# Recognizing a mixed surface on a DUF2726 protein

A binder for this site had to accommodate greasy and charged groups side by side. The target, a DUF2726 domain-containing protein from Enterobacteriaceae (possibly just one domain of it), presented a mostly helical surface. Tyr114 and the hydrocarbon side chains of Leu23, Pro110, Leu115 and Leu120 lay among His19, the basic Arg22 and Lys111, and the acidic Glu117, Asp118 and Glu124.

Target sequence: MDTKLRQLMSDEELEFFSHLTRLCPEGMIPLARIKLTEFVFPLAEYGTDLFYHDFKELNKLTVPFLIYSFKKKKPVCVIYYLKDNKVGFNDSLESWLENCQISLFKIESPKDLYLNEDFLSVLEGE

Starting binder: NSSSSSFSFSSSSEELHDLVLGYIMEIRQARRAMRRQGGANDHRMQQELRQLMRQLRALLREFFRQ

Predicted starting complex, target first:
């Protein structure tokens, strides 16, 4: 199989990611393009038909950005950068993340990120 | 470190970002102080918070211009 390099993020997404990096305190790190099933799993028992049905639904999604906390050993929020409008967003995603105590933020510009009190609160752990 | 006075605004992007973070911290401290006082709605405290937010927005405009 022949392969070629693909750019992971657009230049605009890279700029947005750089703001996430500059805002994260020690002990937290932004990550980009993480498959949802790396950190969210169905509650259904592994090996059942319900588990596989639910897993297929979750496995359709890759989140564009998240903030990981080393202290909590989990993501604390997922961020969708909506300037491009057309990210693979699922209407149920917010509730699936809420079940895992992970916040969802929809940000239209890097400046709005600096003005979002709820997001900034997640970075301070309170 | 020794600055020339040849620029009206010559702070580095890092210095400007540090100022932005400083205002964010001050705003958050003001909000916590308002909550500790039982949400008393001291209209003066709310006006001071609005002024801090205006200053932060002005600083962000400058930061994103560079």
């Amino acid at each position: 199989m022949d392969t070629k390099l693909r750019q992971l993020m657009s230049d605009e997404e890279l700029e947005f990611f750089s703001h996430l990096t500059r805002l994260c305190p020690e002990g937290m790190i932004p990550l980009a393009r993480i498959k949802l099933t790396e950190f969210v799993f169905p509650l259904a028992e592994y090996g059942t038909d319900l588990f596989y049905h639910d897993f297929k639904e979750l496995n359709k999604l890759t989140v564009p950005f998240l903030i990981y906390s080393f202290k909590k050993k989990k993501p604390v929020c997922v961020i969708y950068y909506l300037k491009d409008n057309k990210v693979g967003f699922n209407d149920s995603l917010e509730s699936w993340l809420e079940n895992c105590q992970i916040s969802l933020f929809k940000i239209e510009s890097p400046k709005d990120l600096y003005l979002n009190e709820d997001f900034l609160s997640v970075l301070e752990g309170e | 470190n020794s600055s020339s006075s040849s620029f009206s605004f010559s702070s580095s992007s890092e210095e400007l970002h540090d100022l932005v973070l400083g205002y964010i911290m001050e705003i958050r401290q003001a909000r916590r102080a308002m909550r500790r006082q039982g949400g008393a709605n001291d209209h003066r405290m709310q006006q001071e918070l609005r002024q801090l937010m205006r200053q932060l927005r002005a600083l962000l405009r400058e930061f994103f211009r560079q």

The 66-residue minibinder met this surface with two helices. The first contributed His17, Val20, Ile24, Arg28, Arg31 and Arg32, and the second Leu60, Phe63 and Phe64. A script chose the changes, and each variant was built on the running best and compared with it. All structures and effects described here came from a structure prediction model, and real binding may differ.

## 1. Val20→Ile

Val20, in the binder's first helix, rested against target Tyr114. Its replacement by isoleucine was predicted to stabilize the complex and was carried forward. Ile20 met the same tyrosine, and its extra carbon probably filled the space beside the ring more snugly.

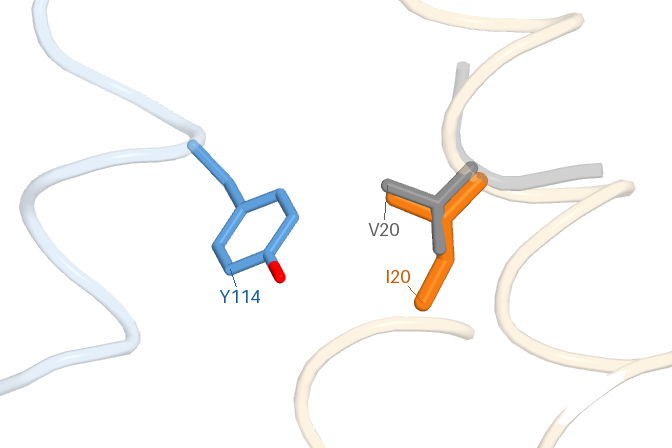
Val20→Ile beside target Tyr114, with the old side chain gray, the new one orange and target residues blue. In every panel, a dashed line is a polar contact in that particular model; the text follows the consensus of the predictions, so the two can differ.

## 2. Phe63→Ser

Near the end of the second helix, binder Phe63 lay against target His19. With serine there, the binder was far less likely to bind, by the model, and the change was dropped. No reliable arrangement of the two proteins emerged. A small polar group presumably could not replace the ring's packing, whether against the target or within the binder.

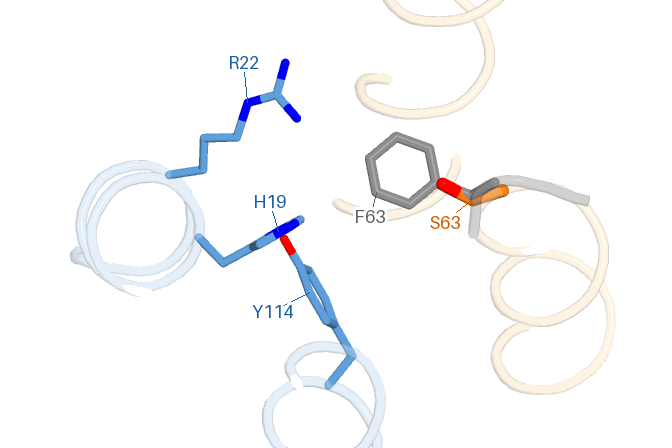
Phe63→Ser with target His19, Arg22 and Tyr114.

## 3. His17→Asp

His17, in the first helix, touched target Arg22 and Tyr114 and formed a hydrogen bond with the tyrosine. Aspartate was expected to hurt badly and was not kept. The model could not place this variant with confidence. Although a carboxylate might seem a natural partner for Arg22, aspartate is short and costly to strip of water, and it probably lacked the flat surface this position needed.

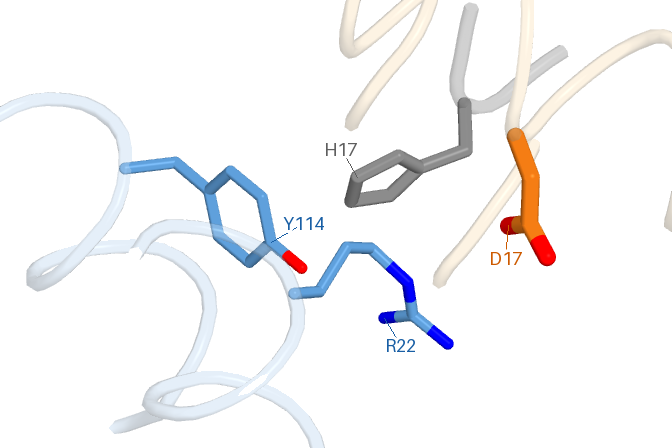
His17→Asp with target Arg22 and Tyr114.

## 4. Ile24→Leu, Leu56→Ile and Leu60→His

Binder Ile24, in the first helix, leaned on target Tyr114. In the second helix, Leu56 grazed target Leu115, while Leu60 nestled against Lys111, Tyr114 and Leu115. Together the changes were predicted to be severely damaging, and the running best stood.

The binding geometry became uncertain. Putting a polar imidazole into the greasy contact at position 60 was a plausible cause, but the two changes in branching could also have disturbed the fit.

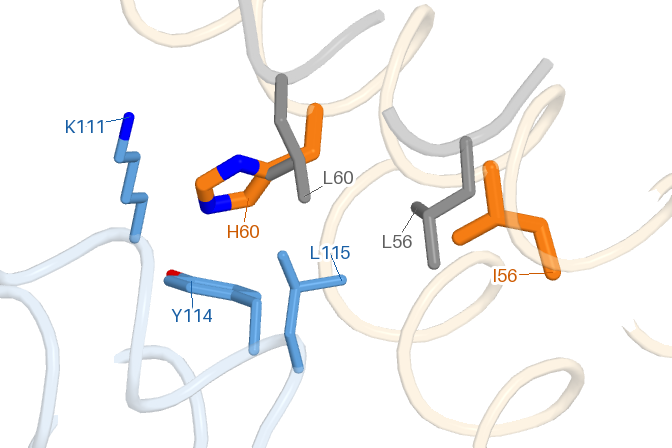
Leu60→His and Leu56→Ile with target Lys111, Tyr114 and Leu115.

## 5. Arg28→Leu

From the first helix, Arg28 lay along target Leu120 and Glu124 and formed a salt bridge with the glutamate. Leucine made the design more likely to bind, by the model, and this variant became the running best.

Leu28 gave up the salt bridge but still touched both residues. Elsewhere, binder Ile24 gained contact with target Leu120, and binder Arg57 with target Leu115. An exposed ion pair often yields little net energy because water solvates both partners well, so a more continuous hydrocarbon cover over Leu120 may have been worth more.

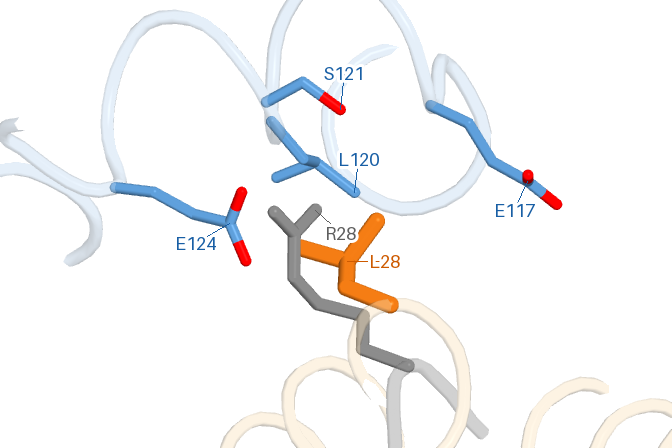
Arg28→Leu with target Glu117, Leu120, Ser121 and Glu124.

## 6. Leu21→Ser

Binder Leu21, in the first helix, only brushed target Arg22 and Leu23. Serine was predicted to destabilize the complex greatly and was discarded. The model found no dependable binding mode, a loss that such faint contacts did not explain. A sizeable nonpolar side chain may have been needed to shelter the interface edge or support the helix, which serine does poorly.

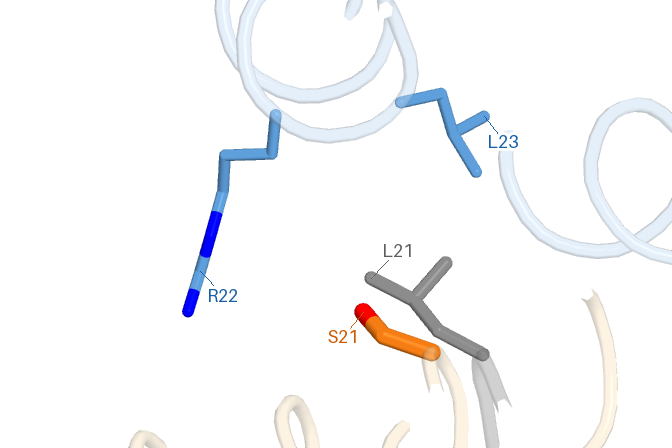
Leu21→Ser with target Arg22 and Leu23.

## 7. Phe9→Leu, Asp18→Arg and Leu56→Asn

Neither Phe9, in the binder's opening loop, nor Asp18, in its first helix, had a lasting target contact. Leu56 lightly touched target Tyr114 and Leu115. The combination was expected to hurt greatly and was set aside.

The variant's position on the target was unresolved. Asn56 brought a polar amide toward a nonpolar patch, and Arg18 reversed a charge next to His17. Either might have been costly, and the loop change could not be excluded.

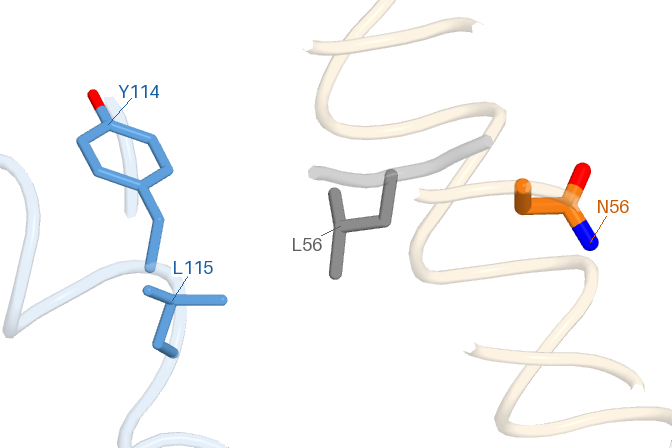
Leu56→Asn with target Tyr114 and Leu115, the variant overlaid on the earlier design's pose.

## 8. Phe64→Val

At the end of the second helix, binder Phe64 sat among target His19, Pro110, Lys111 and Tyr114. Valine was predicted to be highly damaging, so phenylalanine stayed. No trustworthy model of the complex resulted. Valine is also hydrophobic, but it was probably too short to span the space the ring had filled, and its branching suits a helix less well.

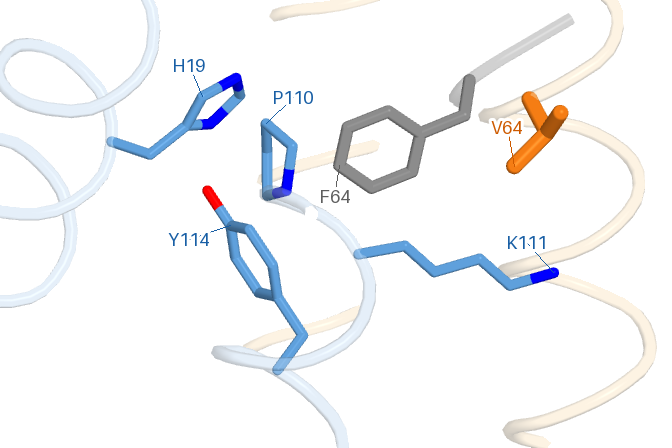
Phe64→Val with target His19, Pro110, Lys111 and Tyr114, the variant overlaid on the earlier design's pose.

## 9. Ser5→Pro

Ser5 lay in the binder's opening loop and had no regular partner on the target. Proline was predicted to be tolerated, with no clear gain, and was not adopted. Pro5 likewise stayed off the target, so restricting the backbone here apparently mattered little.

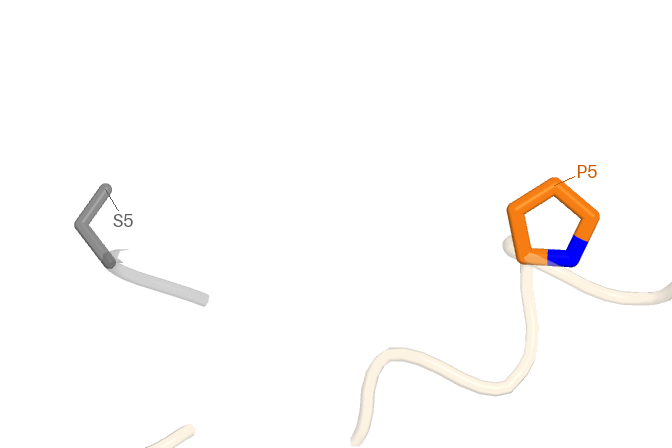
Ser5→Pro, with the old binder overlaid on the new pose and no target residue near enough to draw.

## 10. Phe9→Leu, His17→Tyr and Leu21→Met

Binder Phe9 had no steady target contact, His17 engaged target Arg22 and Tyr114, and Leu21 skimmed Arg22 and Leu23. By the model, this variant was less likely to bind, and it did not replace the running best.

Tyr17 kept both neighbors but hydrogen-bonded to the Arg22 backbone instead of Tyr114. Met21 settled against Leu23, and Leu9 remained unengaged. These contacts did not clearly explain the decline, and no single change could be blamed.

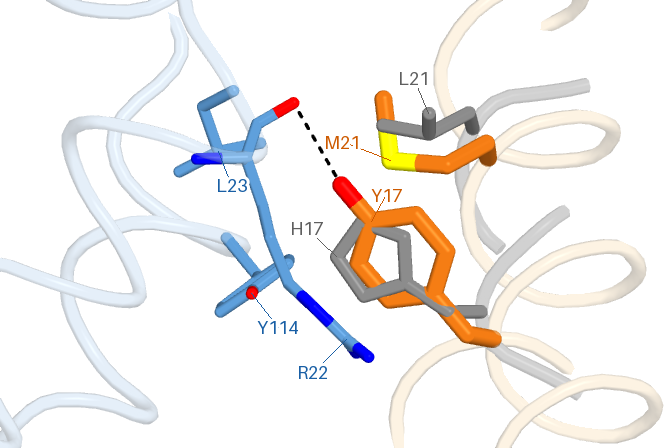
His17→Tyr and Leu21→Met with target Arg22, Leu23 and Tyr114.

## 11. Arg54→Ala

Arg54 belonged to the second helix and made no sustained contact with the target. Alanine was expected neither to help nor to hurt, and arginine was retained. Ala54 made no such contact either, suggesting that this charge contributed little to recognition.

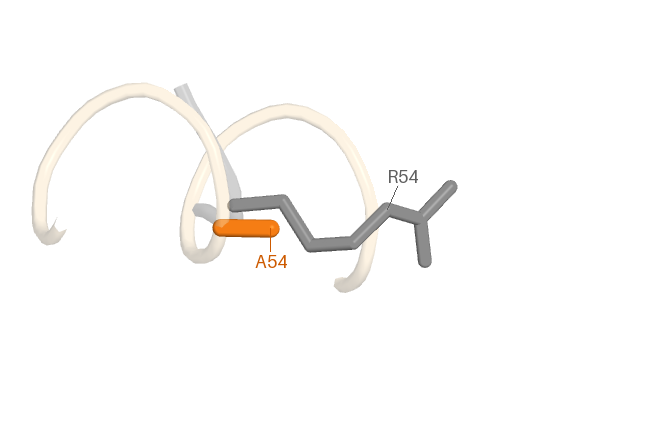
Arg54→Ala, with no target residue near enough to draw.

## 12. Ser8→Gly

Ser8, in the binder's opening loop, had no persistent target partner. Glycine left the predicted stability of the complex about the same and was not carried forward. Gly8 also stayed clear of the interface, where its added flexibility presumably had little influence.

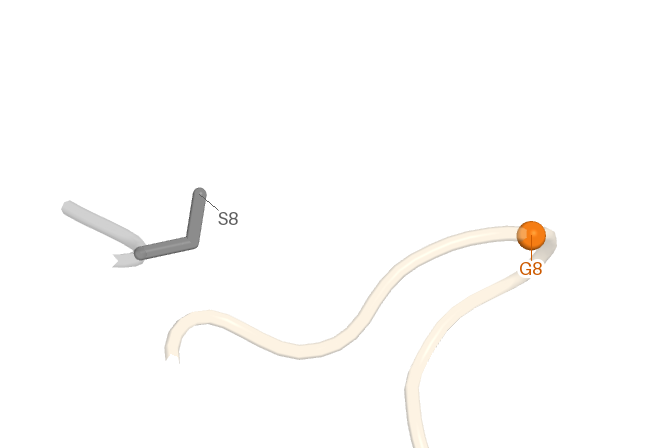
Ser8→Gly, with the old binder overlaid on the new pose and no target residue near enough to draw.

## 13. Ile20→Lys, Ile24→Phe and Leu56→Phe

Binder Ile20 and Ile24 both pressed on target Tyr114, with Ile24 also reaching Leu120, while Leu56 made glancing contact with Tyr114 and Leu115. The set was predicted to destabilize the complex severely and was rejected.

The model settled on no credible docking arrangement. A charge and two bulky rings had been introduced around the same tyrosine, so charge burial and crowding were both plausible causes, although the variant could not separate them.

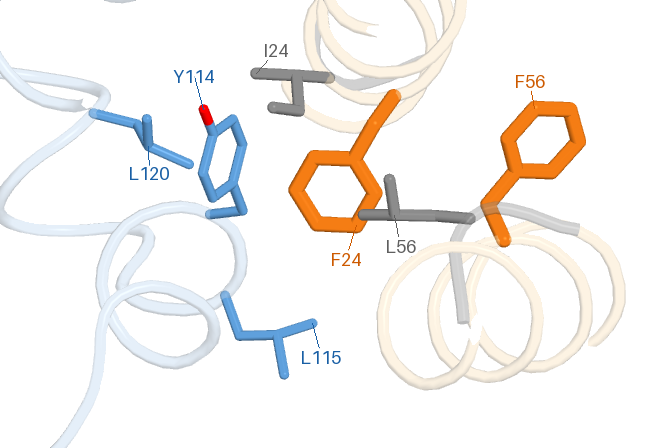
Ile24→Phe and Leu56→Phe with target Tyr114, Leu115 and Leu120, the variant overlaid on the earlier design's pose.

## 14. Phe7→Pro, His17→Tyr and Met53→Arg

Phe7, in the binder's loop, had no steady target contact. His17 lay against target Arg22 and Tyr114, hydrogen-bonding to the latter, and Met53, in the second helix, just reached target Glu117. The combination was predicted to be advantageous, and all three changes were carried forward.

Tyr17 preserved the histidine's contacts and hydrogen bond, Arg53 formed a salt bridge with Glu117, and Pro7 stayed off the target. Binder Ile27 now touched Glu117, while Arg31 gained a hydrogen bond to that residue's backbone and a salt bridge with target Asp118. The contacts of Ile20 with Tyr114 and of Arg57 with Leu115 were lost.

Better pairing with the acidic patch was an attractive explanation, but no change was isolated. Tyr17 had also appeared in variant 10, so its own contribution remained uncertain.

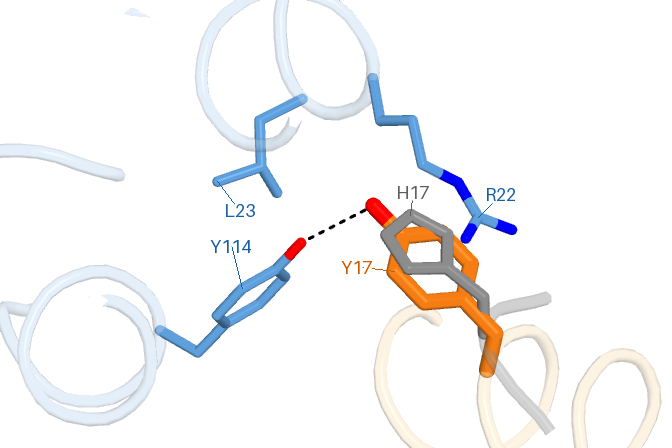
His17→Tyr with target Arg22, Leu23 and Tyr114.

## 15. Phe64→Tyr

Binder Phe64 still occupied the space bounded by target His19, Pro110, Lys111 and Tyr114. Adding a hydroxyl to its ring was expected to hurt substantially, and the change was not kept.

Tyr64 hydrogen-bonded to the Lys111 backbone and retained contact with Pro110 and Lys111, but lost His19 and Tyr114. Satisfying the hydroxyl apparently drew the ring out of its seat. Together with the valine result, this suggested a site selective for both size and nonpolar character.

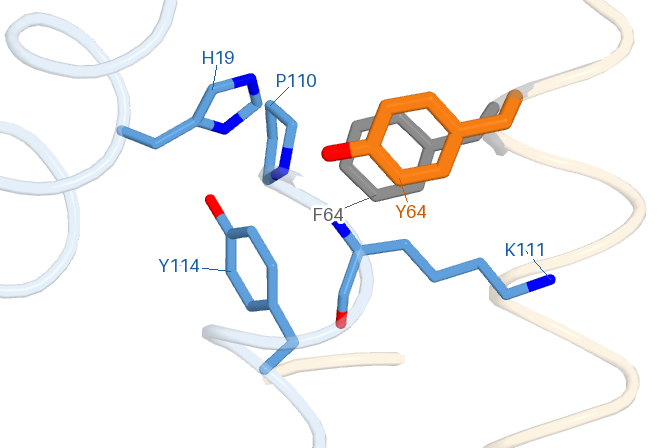
Phe64→Tyr with target His19, Pro110, Lys111 and Tyr114.

## 16. Leu21→Met

In the running best, binder Leu21 made only marginal contact with target Leu23. With methionine, the design was about as likely to bind, by the model, and leucine was retained.

Met21 lay more fully against Leu23, while binder Tyr17 exchanged its hydrogen bond to Tyr114 for one to the Arg22 backbone, as in variant 10. The gain and the rearrangement may have offset each other. Unlike serine, methionine preserved the nonpolar bulk this position seemed to need.

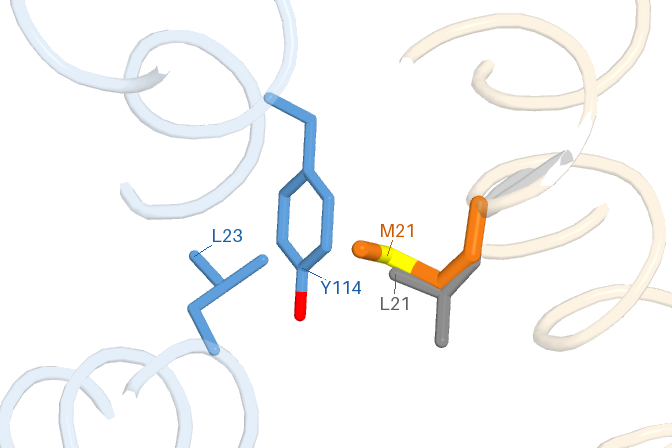
Leu21→Met with target Leu23 and Tyr114.

## What the target wants from a binder

The best design overall was variant 14, which combined Phe7→Pro, His17→Tyr, Val20→Ile, Arg28→Leu and Met53→Arg. Its interface was modelled with confidence, and it was predicted to be far more likely to bind than the starting design.

Final binder: NSSSSSPSFSSSSEELYDLILGYIMEILQARRAMRRQGGANDHRMQQELRQLRRQLRALLREFFRQ

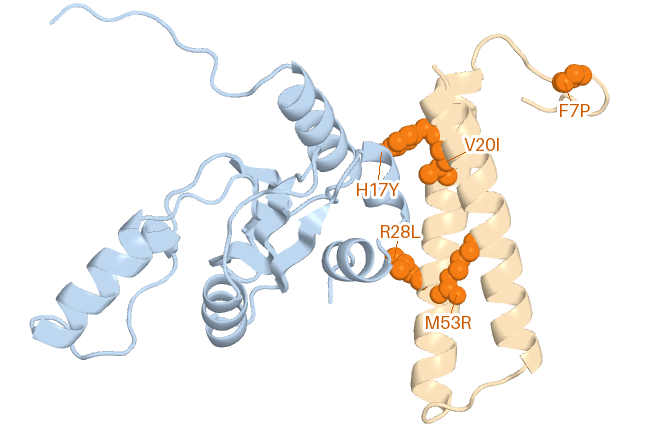
The whole final complex, with the target pale blue, the binder pale orange and the side chains that differ from the start as orange spheres.

The predictions favored a close-fitting, largely nonpolar cover over target Tyr114 and its neighbors. On the binder, that meant phenylalanine at 64, a ring capable of hydrogen bonding at 17, and aliphatic side chains at 24, 56 and 60, though these last positions were changed only in combinations. Leucine was preferred to arginine at 28, beside target Leu120, and isoleucine to valine at 20, although Ile20 later lost its direct contact. Phe63 and a leucine or methionine at 21 also appeared to matter, despite having no firm target contact in the final model.

Along the target's acidic edge, the favored design placed Arg31 against Glu117 and Asp118, Arg53 against Glu117, and Arg32 against Glu124, with Ile27 also resting on Glu117. Binder positions 5, 8 and 54 accepted the substitutions tried without predicted benefit.

The predictions argued against aspartate at 17, serine at 21 or 63, and valine or tyrosine at 64. They also disfavored combinations that brought polar or bulkier groups into the aliphatic cluster around Tyr114 and Leu115. In these models, a new hydrogen bond was a poor trade for a well-seated ring.